Scientist: The target is human lysosomal thioesterase PPT2: SYKPVIVVHGLFDSSYSFRHLLEYINETHPGTVVTVLDLFDGRESLRPLWEQVQGFREAVVPIMAKAPQGVHLICYSQGGLVCRALLSVMDDHNVDSFISLSSPQMGQYGDTDYLKWLFPTSMRSNLYRICYSPWGQEFSICNYWHDPHHDDLYLNASSFLALINGERDHPNATVWRKNFLRVGHLVLIGGPDDGVITPWQSSFFGFYDANETVLEMEEQLVYLRDSFGLKTLLARGAIVRCPMAGISHTAWHSNRTLYETCIEPWLS

The starting antibody Fv, numbered sequentially along each chain, is: VH: QVQLVQSGAEVKKPGSSVKVSCKASGGTFSNYAISWVRQAPGQGLEYLGYIIPIYGTANYNEKFKGRVTITADKSTSTAYMELSSLRSEDTAVYYCARGSKYFDWTPYYMDVWGQGTMVTVSS VL: DVVMTQSPLSLPVTLGQPASISCRSSQSLVHSDGNTYLYWFQQRPGQSPRRLIYKVSNRDSGVPDRFSGSGSGTDFTLKISRVEAEDVGVYYCMQGTHWPPTFGQGTKLEIK

Structure prediction before any mutation:
């Protein structure tokens, strides 16, 4: 039989968005137990990401306990950051495939309708004033805001991303790295037509330098220092990169070609 | 510098399939997008789809209704385009084109083009 | 699909005179990353297309200075400051901002 699948949704999202993905899994892997976690839905997805990680951890423990052979994670958008942190803080997780579905793994530096809704007068050039304040860090989207032109503020103020990336000292960093490295495969999915994740290469651990030139994963300091295990995973052959053009941000979990190409092979 | 060399002209009957090859020489192949574009006689250009060989990811223009398949063989630096259920309106020159590295820009950059492959579909 | 409309479709020009080709898109070509993925290709008789201009205004290596691109949003222009005999051919605009990429109909440039 197939390993159970746990699905973690993104910002302003809920479990119902994954209906098509559930359908595809049922067609190709009949009998697979799929759980779409119904936590931090809608507006609750704005709560600090560490709070979300704690809540999702509590939800996944019994699922993992019932599946000693392992589980798979499919984590969409903001949910991919929740899942990466989860894999770092759980010393007993049994995740085989961590499938990151268009997630801002190295951060976000893009104007979105969500940001304009939250902060109506903001632009990406001035949002650092809000996000890199104690008040701003109480919002999940600011927990992974990454302004390449204010890296010093990011390093000092980020309560989440700078920590899970090992960009700022933390007493648990070594343990977090060890825990994350127990994952079987890291499957990175994204593409240039996403329209929300900026740069779209953030889904592959790429990101802007100070001139807004995108540097790929292998050029990032966090990779070169192997601060949370990316270099080790790549050397082990455990990182799968699956870029696909032609898919908008809301369509990643409802595109059959994407599912068959990038997700299905990893749901053993 | 990099050069894309395509397979030779083909004459096909309606309902059959054609597979056109595109071999890269003089440069790197696998981490660049390889696009396919066609041009009917006396007509404009029409995008078919692409592949990124190092990742094996491909996507297609929906106008071809699942008739097109694009593949790559990294060991021979060769991309392939197969078009099935051929119709007379598929008579065209088929071009492959290389884009920038997938991380630099979009896969549609198409800075280097093959010489073209004439496919004639006639009864 | 984004519709790309070129004007004129036929452009007879006297040698040494300027030429201008218009390209309009049915949607904005400004990408979420702030770039505009509008390209110009030249196809000389019997040859494969050759890219001239990428991202609205950037000339490719080996493209003469007499070619220039401009525009924003939905309206774009390719200009040739002084047409030469070697410029005969068909010119296509193409957008790469929206899936799938789409081409204009082409503009046939001829010497009068």
């Amino acid at each position: 039989s197939y390993k159970p699948v746990i699905v973690v949704h993104g910002l302003f999202d809920s479990s119902y968005s994954f209906r098509h993905l559930l359908e595809y899994i049922n067609e190709t892997h009949p009998g697979t137990v799929v759980t779409v976690l119904d936590l931090f839905d809608g507006r609750e997805s704005l709560r600090p990401l560490w709070e979300q990680v704690q809540g999702f951890r509590e939800a996944v423990v019994p699922i993992m306990a019932k599946a000693p052979q392992g589980v798979h994670l499919i984590c969409y958008s903001q949910g991919g950051l929740v899942c990466r942190a989860l894999l770092s803080v759980m010393d007993d997780h049994n995740v085989d495939s961590f499938i990151s579905l268009s997630s801002p793994q190295m951060g976000q530096y893009g104007d979105t309708d969500y940001l304009k809704w939250l902060f109506p007068t903001s632009m990406r050039s001035n949002l650092y004033r809000i996000c890199y304040s104690p008040w701003g860090q109480e919002f999940s989207i600011c927990n992974y805001w990454h302004d390449p032109h204010h890296d010093d503020l990011y390093l000092n103020a980020s309560s989440f991303l700078a920590l899970i990336n090992g960009e700022r000292d933390h007493p648990n960093a070594t343990v977090w790295r060890k825990n994350f490295l127990r994952v079987g495969h890291l499957v990175l999915i994204g593409g240039p037509d996403d329209g929300v994740i900026t740069p779209w290469q953030s889904s592959f651990f790429g990101f802007y330098d100070a001139n807004e030139t995108v540097l790929e994963m292998e050029e990032q300091l966090v990779y070169l220092r192997d601060s949370f295990g990316l270099k080790t995973l790549l050397a082990r052959g455990a990182i799968v990169r699956c870029p696909m053009a032609g898919i908008s941000h809301t369509a990643w979990h409802s595109n059959r070609t994407l599912y068959e190409t990038c997700i299905e092979p990893w749901l053993s | 510098q990099v050069q894309l060399v395509q397979s030779g002209a083909e004459v096909k009957k309606p309902g059959s399939s054609v597979k056109v090859s595109c071999k890269a020489s003089g440069g790197t192949f696998s981490n660049y997008a390889i696009s396919w574009v066609r041009q009917a006689p006396g007509q404009g250009l029409e995008y078919l789809g692409y592949i990124i060989p190092i990742y094996g990811t491909a996507n297609y223009n929906e106008k071809f209704k699942g008739r097109v398949t694009i593949t790559a063989d990294k060991s021979t630096s060769t991309a392939y385009m197969e078009l099935s259920s051929l119709r007379s309106e598929d008579t065209a020159v088929y071009y492959c084109a290389r884009g920038s590295k997938y991380f630099d820009w979009t896969p549609y950059y198409m800075d280097v083009w093959g010489q073209g492959t004439m496919v004639t579909v006639s009864s | 699909d984004v519709v790309m409309t070129q004007s004129p479709l036929s452009l007879p020009v006297t040698l040494g005179q300027p030429a201008s080709i218009s390209c309009r898109s049915s949607q904005s070509l400004v990408h979420s990353d702030g770039n505009t993925y509008l390209y110009w290709f030249q196809q000389r008789p019997g040859q494969s297309p050759r890219r001239l201009i990428y991202k609205v205004s950037n000339r490719d290596s080996g493209v003469p200075d007499r070619f220039s691109g401009s525009g924003s949003g939905t309206d774009f222009t390719l200009k040739i400051s002084r047409v030469e005999a070697e410029d005969v051919g068909v010119y296509y605009c193409m957008q790469g901002t929206h899936w799938p990429p789409t081409f204009g109909q082409g503009t046939k440039l001829e010497i009068k």

Colleague: All structures and binding changes here are computed, and none is confirmed by measurement.

Scientist: Take heavy-chain N31K + light-chain H98Y, where neither original residue steadily touches PPT2. Would that be worth keeping?

Colleague: Not especially; predicted binding barely changes, so the start remains the current lead. Lys31 forms a salt bridge with target Glu219, but in a different pose, and Tyr98 makes no steady contact.

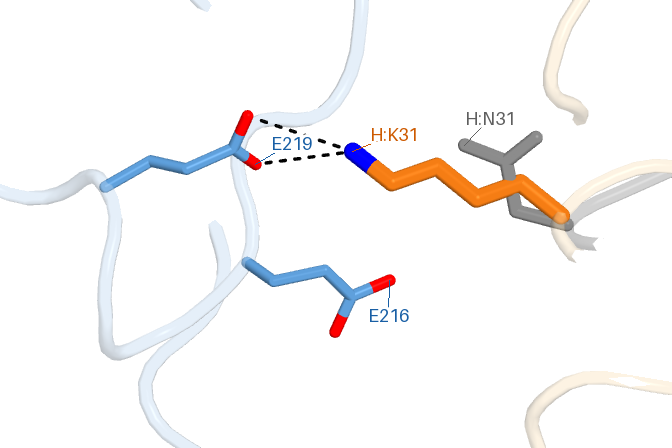
Heavy-chain N31K with target Glu216 and Glu219, old binder overlaid on the new pose (old side chain gray, new orange, target blue). In every panel, a dashed line is a polar contact in that particular model; the text counts only contacts that most of the models share.

Scientist: Heavy-chain Ile54 also lacks a steady partner. Is heavy-chain I54E + light-chain H98Y predicted to bind worse?

Colleague: Yes, it is predicted to be worse. No reliable pose emerges, so contacts cannot say why.

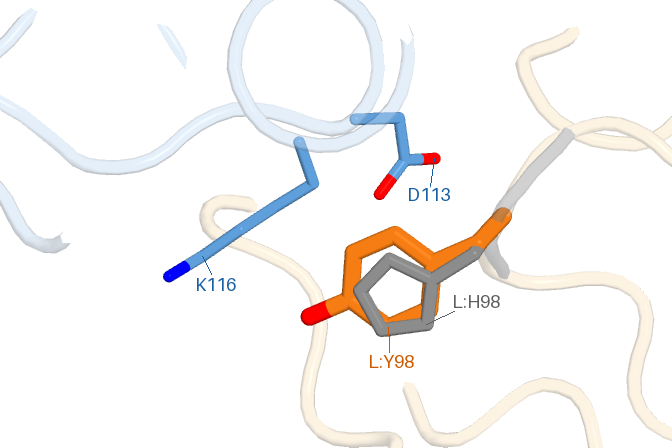
Light-chain H98Y with target Asp113 and Lys116, old binder overlaid on the new pose.

Scientist: Heavy-chain Ala58 grazes target Met244 and Thr257. Is heavy-chain A58P + light-chain H98Y expected to make the antibody less sticky?

Colleague: Yes, less sticky in the prediction, with an uncertain pose. Proline might distort the backbone between heavy-chain Thr57 and Asn59, which both hydrogen-bond to PPT2.

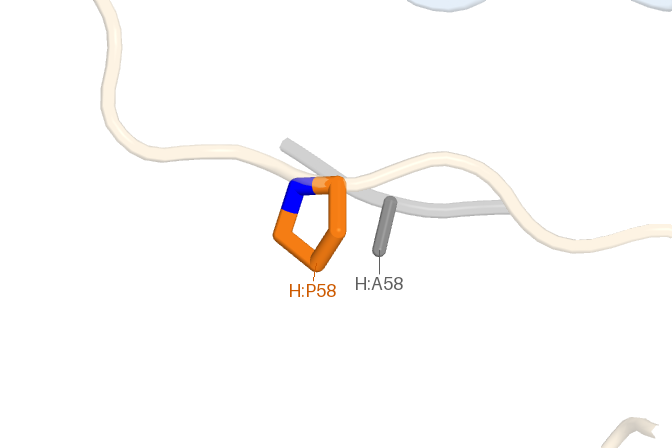
Heavy-chain A58P, with no target residue close enough to draw.

Scientist: Consider heavy-chain I52L + I54E + Y102W + W105S with light-chain H98Y. Ile52 brushes target Pro243, Tyr102 rests against it, and the others lack steady contacts. Is it true that this is predicted to bind more poorly?

Colleague: No, modelled binding is far stronger, and this becomes the current lead. Leu52 packs against target Pro243, while Trp102 reaches Trp200 and Phe204 as well as Pro243. Ser105 and Tyr98 only skim PPT2, Glu54 stays unengaged, and heavy-chain Thr57 loses its packing against target Cys242 and Pro243. The larger ring at 102 plausibly buries more hydrophobic surface, though no substitution is isolated.

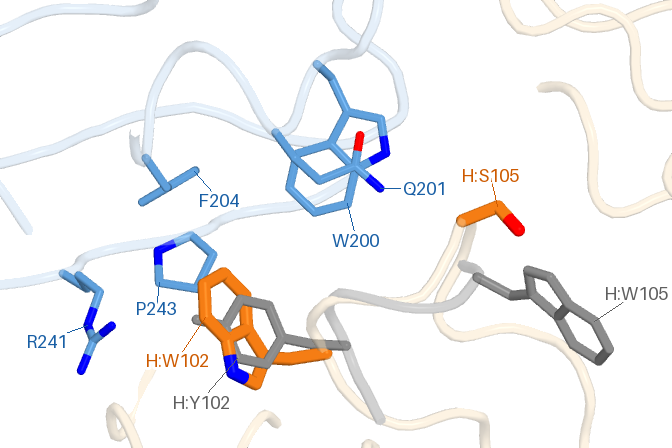
Heavy-chain Y102W + W105S with target Trp200, Gln201, Phe204, Arg241 and Pro243.

Scientist: Is heavy-chain L52I + D104G expected to make a weaker binder? Leu52 lies against target Pro243, and Asp104 grazes Gln201.

Colleague: Yes, a far weaker one by prediction. Ile52 and Gly104 only brush those partners, and heavy-chain Phe103 loses target Val214. Glycine may loosen CDR-H3.

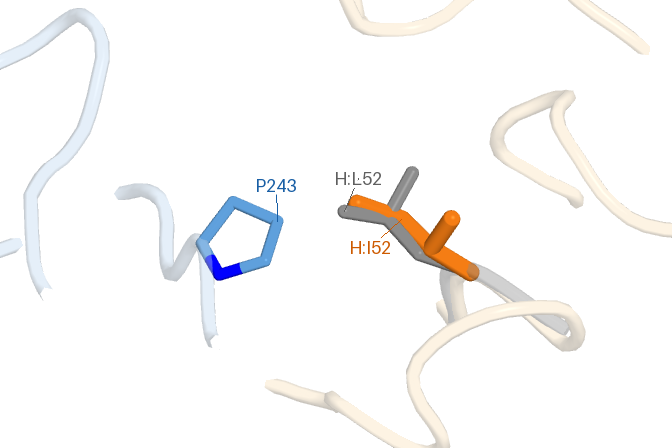
Heavy-chain L52I with target Pro243.

Scientist: The next step is heavy-chain Y55I + F103R + D104T + P107L. Tyr55 covers target Arg241 and Pro243. Phe103 contacts target Gln201, Gly206, Val214 and Glu216, its backbone hydrogen-bonding to Gln201. Asp104 skims Gln201, and Pro107 meets target Ala245. Is it worth adopting?

Colleague: No, predicted binding declines sharply, with no dependable pose. Removing two well-packed aromatic rings is a likely cause.

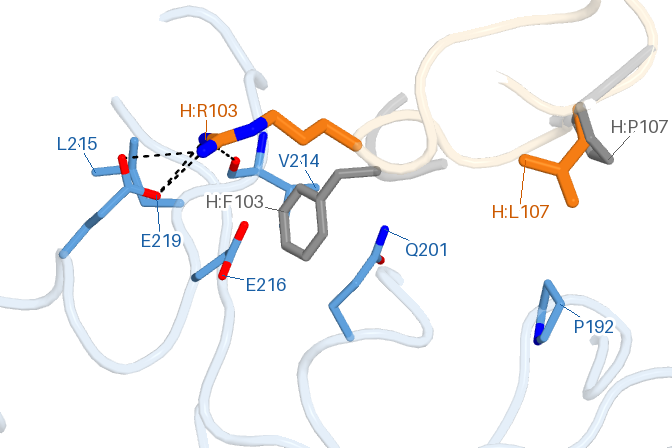
Heavy-chain F103R + P107L with target Pro192, Gln201, Val214, Leu215, Glu216 and Glu219, old binder overlaid on the new pose.

Scientist: Is heavy-chain L52I + T57I predicted to bind worse? Leu52 touches target Pro243, while Thr57 hydrogen-bonds to that residue's backbone and contacts target Met244 and Thr261.

Colleague: Yes, far worse as computed, and the pose is unresolved. Isoleucine lacks threonine's hydroxyl, so losing that hydrogen bond may contribute.

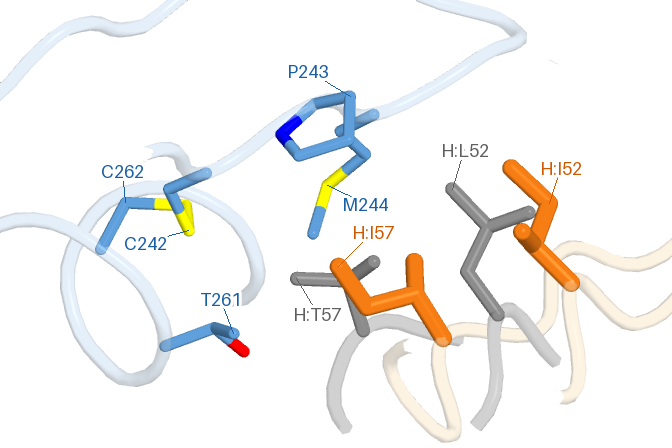
Heavy-chain L52I + T57I with target Cys242, Pro243, Met244, Thr261 and Cys262.

Scientist: With heavy-chain A33Y + L52I + Y109G and light-chain H31R, does the modelled antibody become less sticky? Ala33 and Tyr109 lack steady contacts, Leu52 meets target Pro243, and His31 hydrogen-bonds to target Pro192's backbone.

Colleague: No, it is predicted to be far stickier and becomes the current lead. Arg31 keeps that hydrogen bond and adds a salt bridge to target Asp193. Tyr33 packs against target Ala245, Ile52 against Pro243, and Gly109 has no steady partner. Heavy-chain Ser105 gains a hydrogen bond to target Gln201, while light-chain Ser32 leaves target Gly195. Charge pairing and added packing probably help together, and Ile52 is evidently tolerable here.

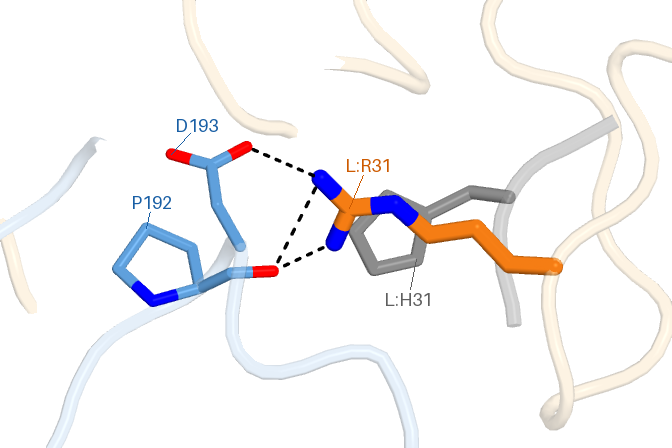
Light-chain H31R with target Pro192 and Asp193.

Scientist: Does reverting with heavy-chain G109Y + light-chain Y98H weaken computed binding? Gly109 is unengaged, and Tyr98 brushes target Asp193.

Colleague: Not weaker, just about equivalent in the prediction, so the current lead stays. Neither restored residue steadily touches PPT2, suggesting neither position drives the earlier gains.

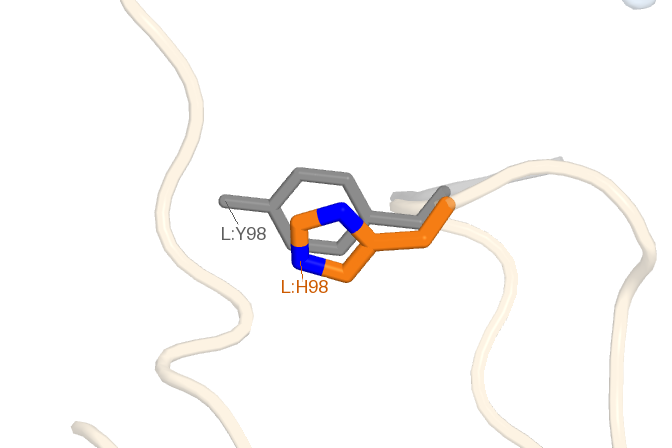
Light-chain Y98H, with no target residue close enough to draw.

Scientist: Would heavy-chain G99T + T106L be worth keeping? Neither position holds a steady contact.

Colleague: No, computed binding falls steeply, without a trustworthy pose. Lost side-chain contacts don't explain it; CDR-H3 may change shape.

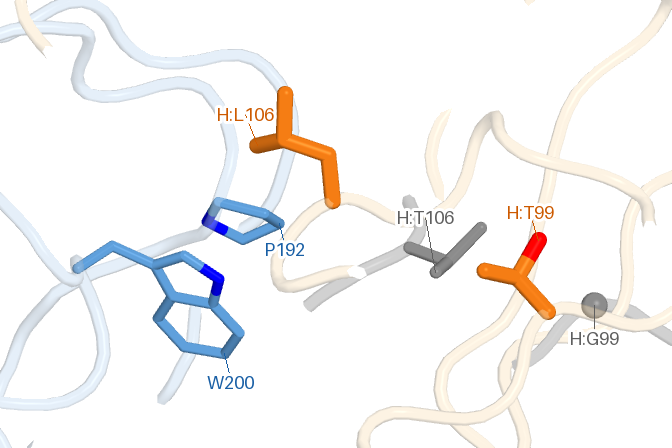
Heavy-chain G99T + T106L with target Pro192 and Trp200.

Scientist: Is heavy-chain G109Y with light-chain S32Y + Y98R expected to bind worse? Ser32 bonds backbone to backbone with target Asp111, and both touches and hydrogen-bonds to Thr198. Gly109 and Tyr98 make little or no contact.

Colleague: Yes, slightly worse by prediction. Tyr32 lies against target Gly195, Val196 and Thr198 and hydrogen-bonds to Ile197's backbone. Arg98 grazes target Asp193, and Tyr109 is unengaged. The new contacts may not quite repay serine's lost hydrogen bonds.

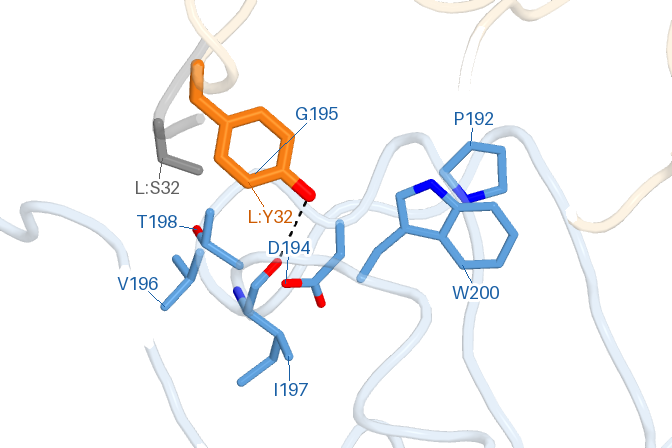
Light-chain S32Y with target residues including Gly195, Val196, Ile197 and Thr198.

Scientist: Heavy-chain G99T + T106L + G109A alters three residues without steady contacts. Is the antibody predicted to be less sticky?

Colleague: No, it is modelled as slightly stickier and becomes the current lead. None of the new residues steadily touches PPT2. Only Ala109 separates this from the earlier G99T + T106L variant, so it may help the loop accommodate that pair.

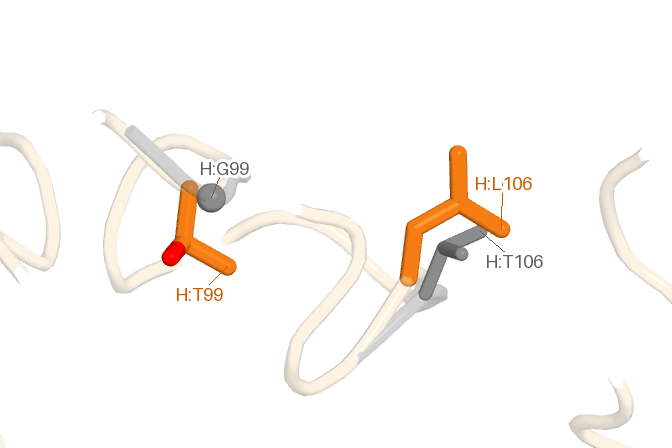
Heavy-chain G99T + T106L, with no target residue close enough to draw.

Scientist: Light-chain Trp99 rests on target Asp193 and Gly246. Is it true that W99Q is expected to bind more poorly?

Colleague: Yes, predicted binding is far poorer. Gln99 keeps both partners and even hydrogen-bonds to Asp193, but despite some new contacts elsewhere, light-chain Ser32 loses its bond to target Asp111 and its packing against Thr198. This lone substitution suggests the broad indole ring provides support that a flexible amide cannot.

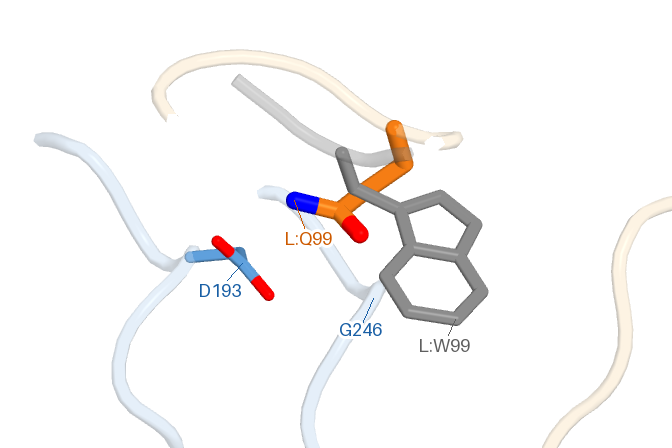
Light-chain W99Q with target Asp193 and Gly246.

Scientist: Is heavy-chain Y55D + N59Y predicted to make a weaker binder? Tyr55 covers target Arg241 and Pro243, and Asn59 hydrogen-bonds to target Ala245's backbone.

Colleague: Yes, it is expected to be far weaker, and its pose is unreliable. Aspartate could pair with arginine but sacrifices the ring's packing, while tyrosine may be too bulky at 59.

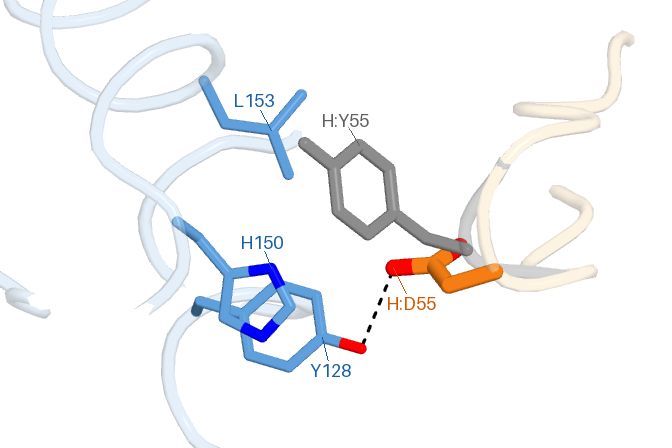
Heavy-chain Y55D with target Tyr128, His150 and Leu153, old binder overlaid on the new pose.

Scientist: Which design is best overall?

Colleague: The one from the G99T + T106L + G109A step, predicted to bind far better than the start, with a confidently modelled interface: VH: QVQLVQSGAEVKKPGSSVKVSCKASGGTFSNYYISWVRQAPGQGLEYLGYIIPEYGTANYNEKFKGRVTITADKSTSTAYMELSSLRSEDTAVYYCARTSKWFDSLPYAMDVWGQGTMVTVSS VL: DVVMTQSPLSLPVTLGQPASISCRSSQSLVRSDGNTYLYWFQQRPGQSPRRLIYKVSNRDSGVPDRFSGSGSGTDFTLKISRVEAEDVGVYYCMQGTYWPPTFGQGTKLEIK

It carries heavy-chain A33Y + I54E + G99T + Y102W + W105S + T106L + Y109A and light-chain H31R + H98Y.

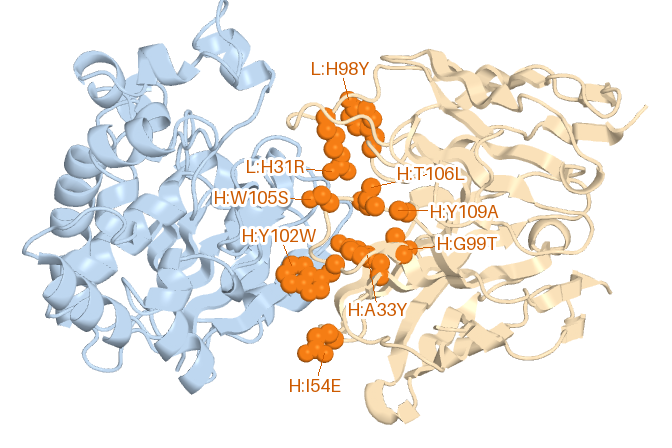
The final complex, target pale blue and binder pale orange, with side chains that differ from the start as orange spheres.

Scientist: What does PPT2 want from a binder?

Colleague: The predictions favor aromatic packing along target Arg241 to Gly246, from heavy-chain Tyr33, Tyr50 and Tyr55 and light-chain Trp99, with small polar heavy-chain Thr57 and Asn59 bonding to the target backbone. They favor large rings at heavy-chain 102, against target Trp200 and Phe204, and at 103, against Gln201 and Val214 to Glu216. On the light chain, they prefer a positive residue at 31, beside target Asp193, and narrowly prefer serine at 32. Most of this rests on combined substitutions, but it argues against replacing interface rings with polar side chains, removing hydrogen bonds to the target backbone, or assuming that CDR-H3 residues with little contact can change freely.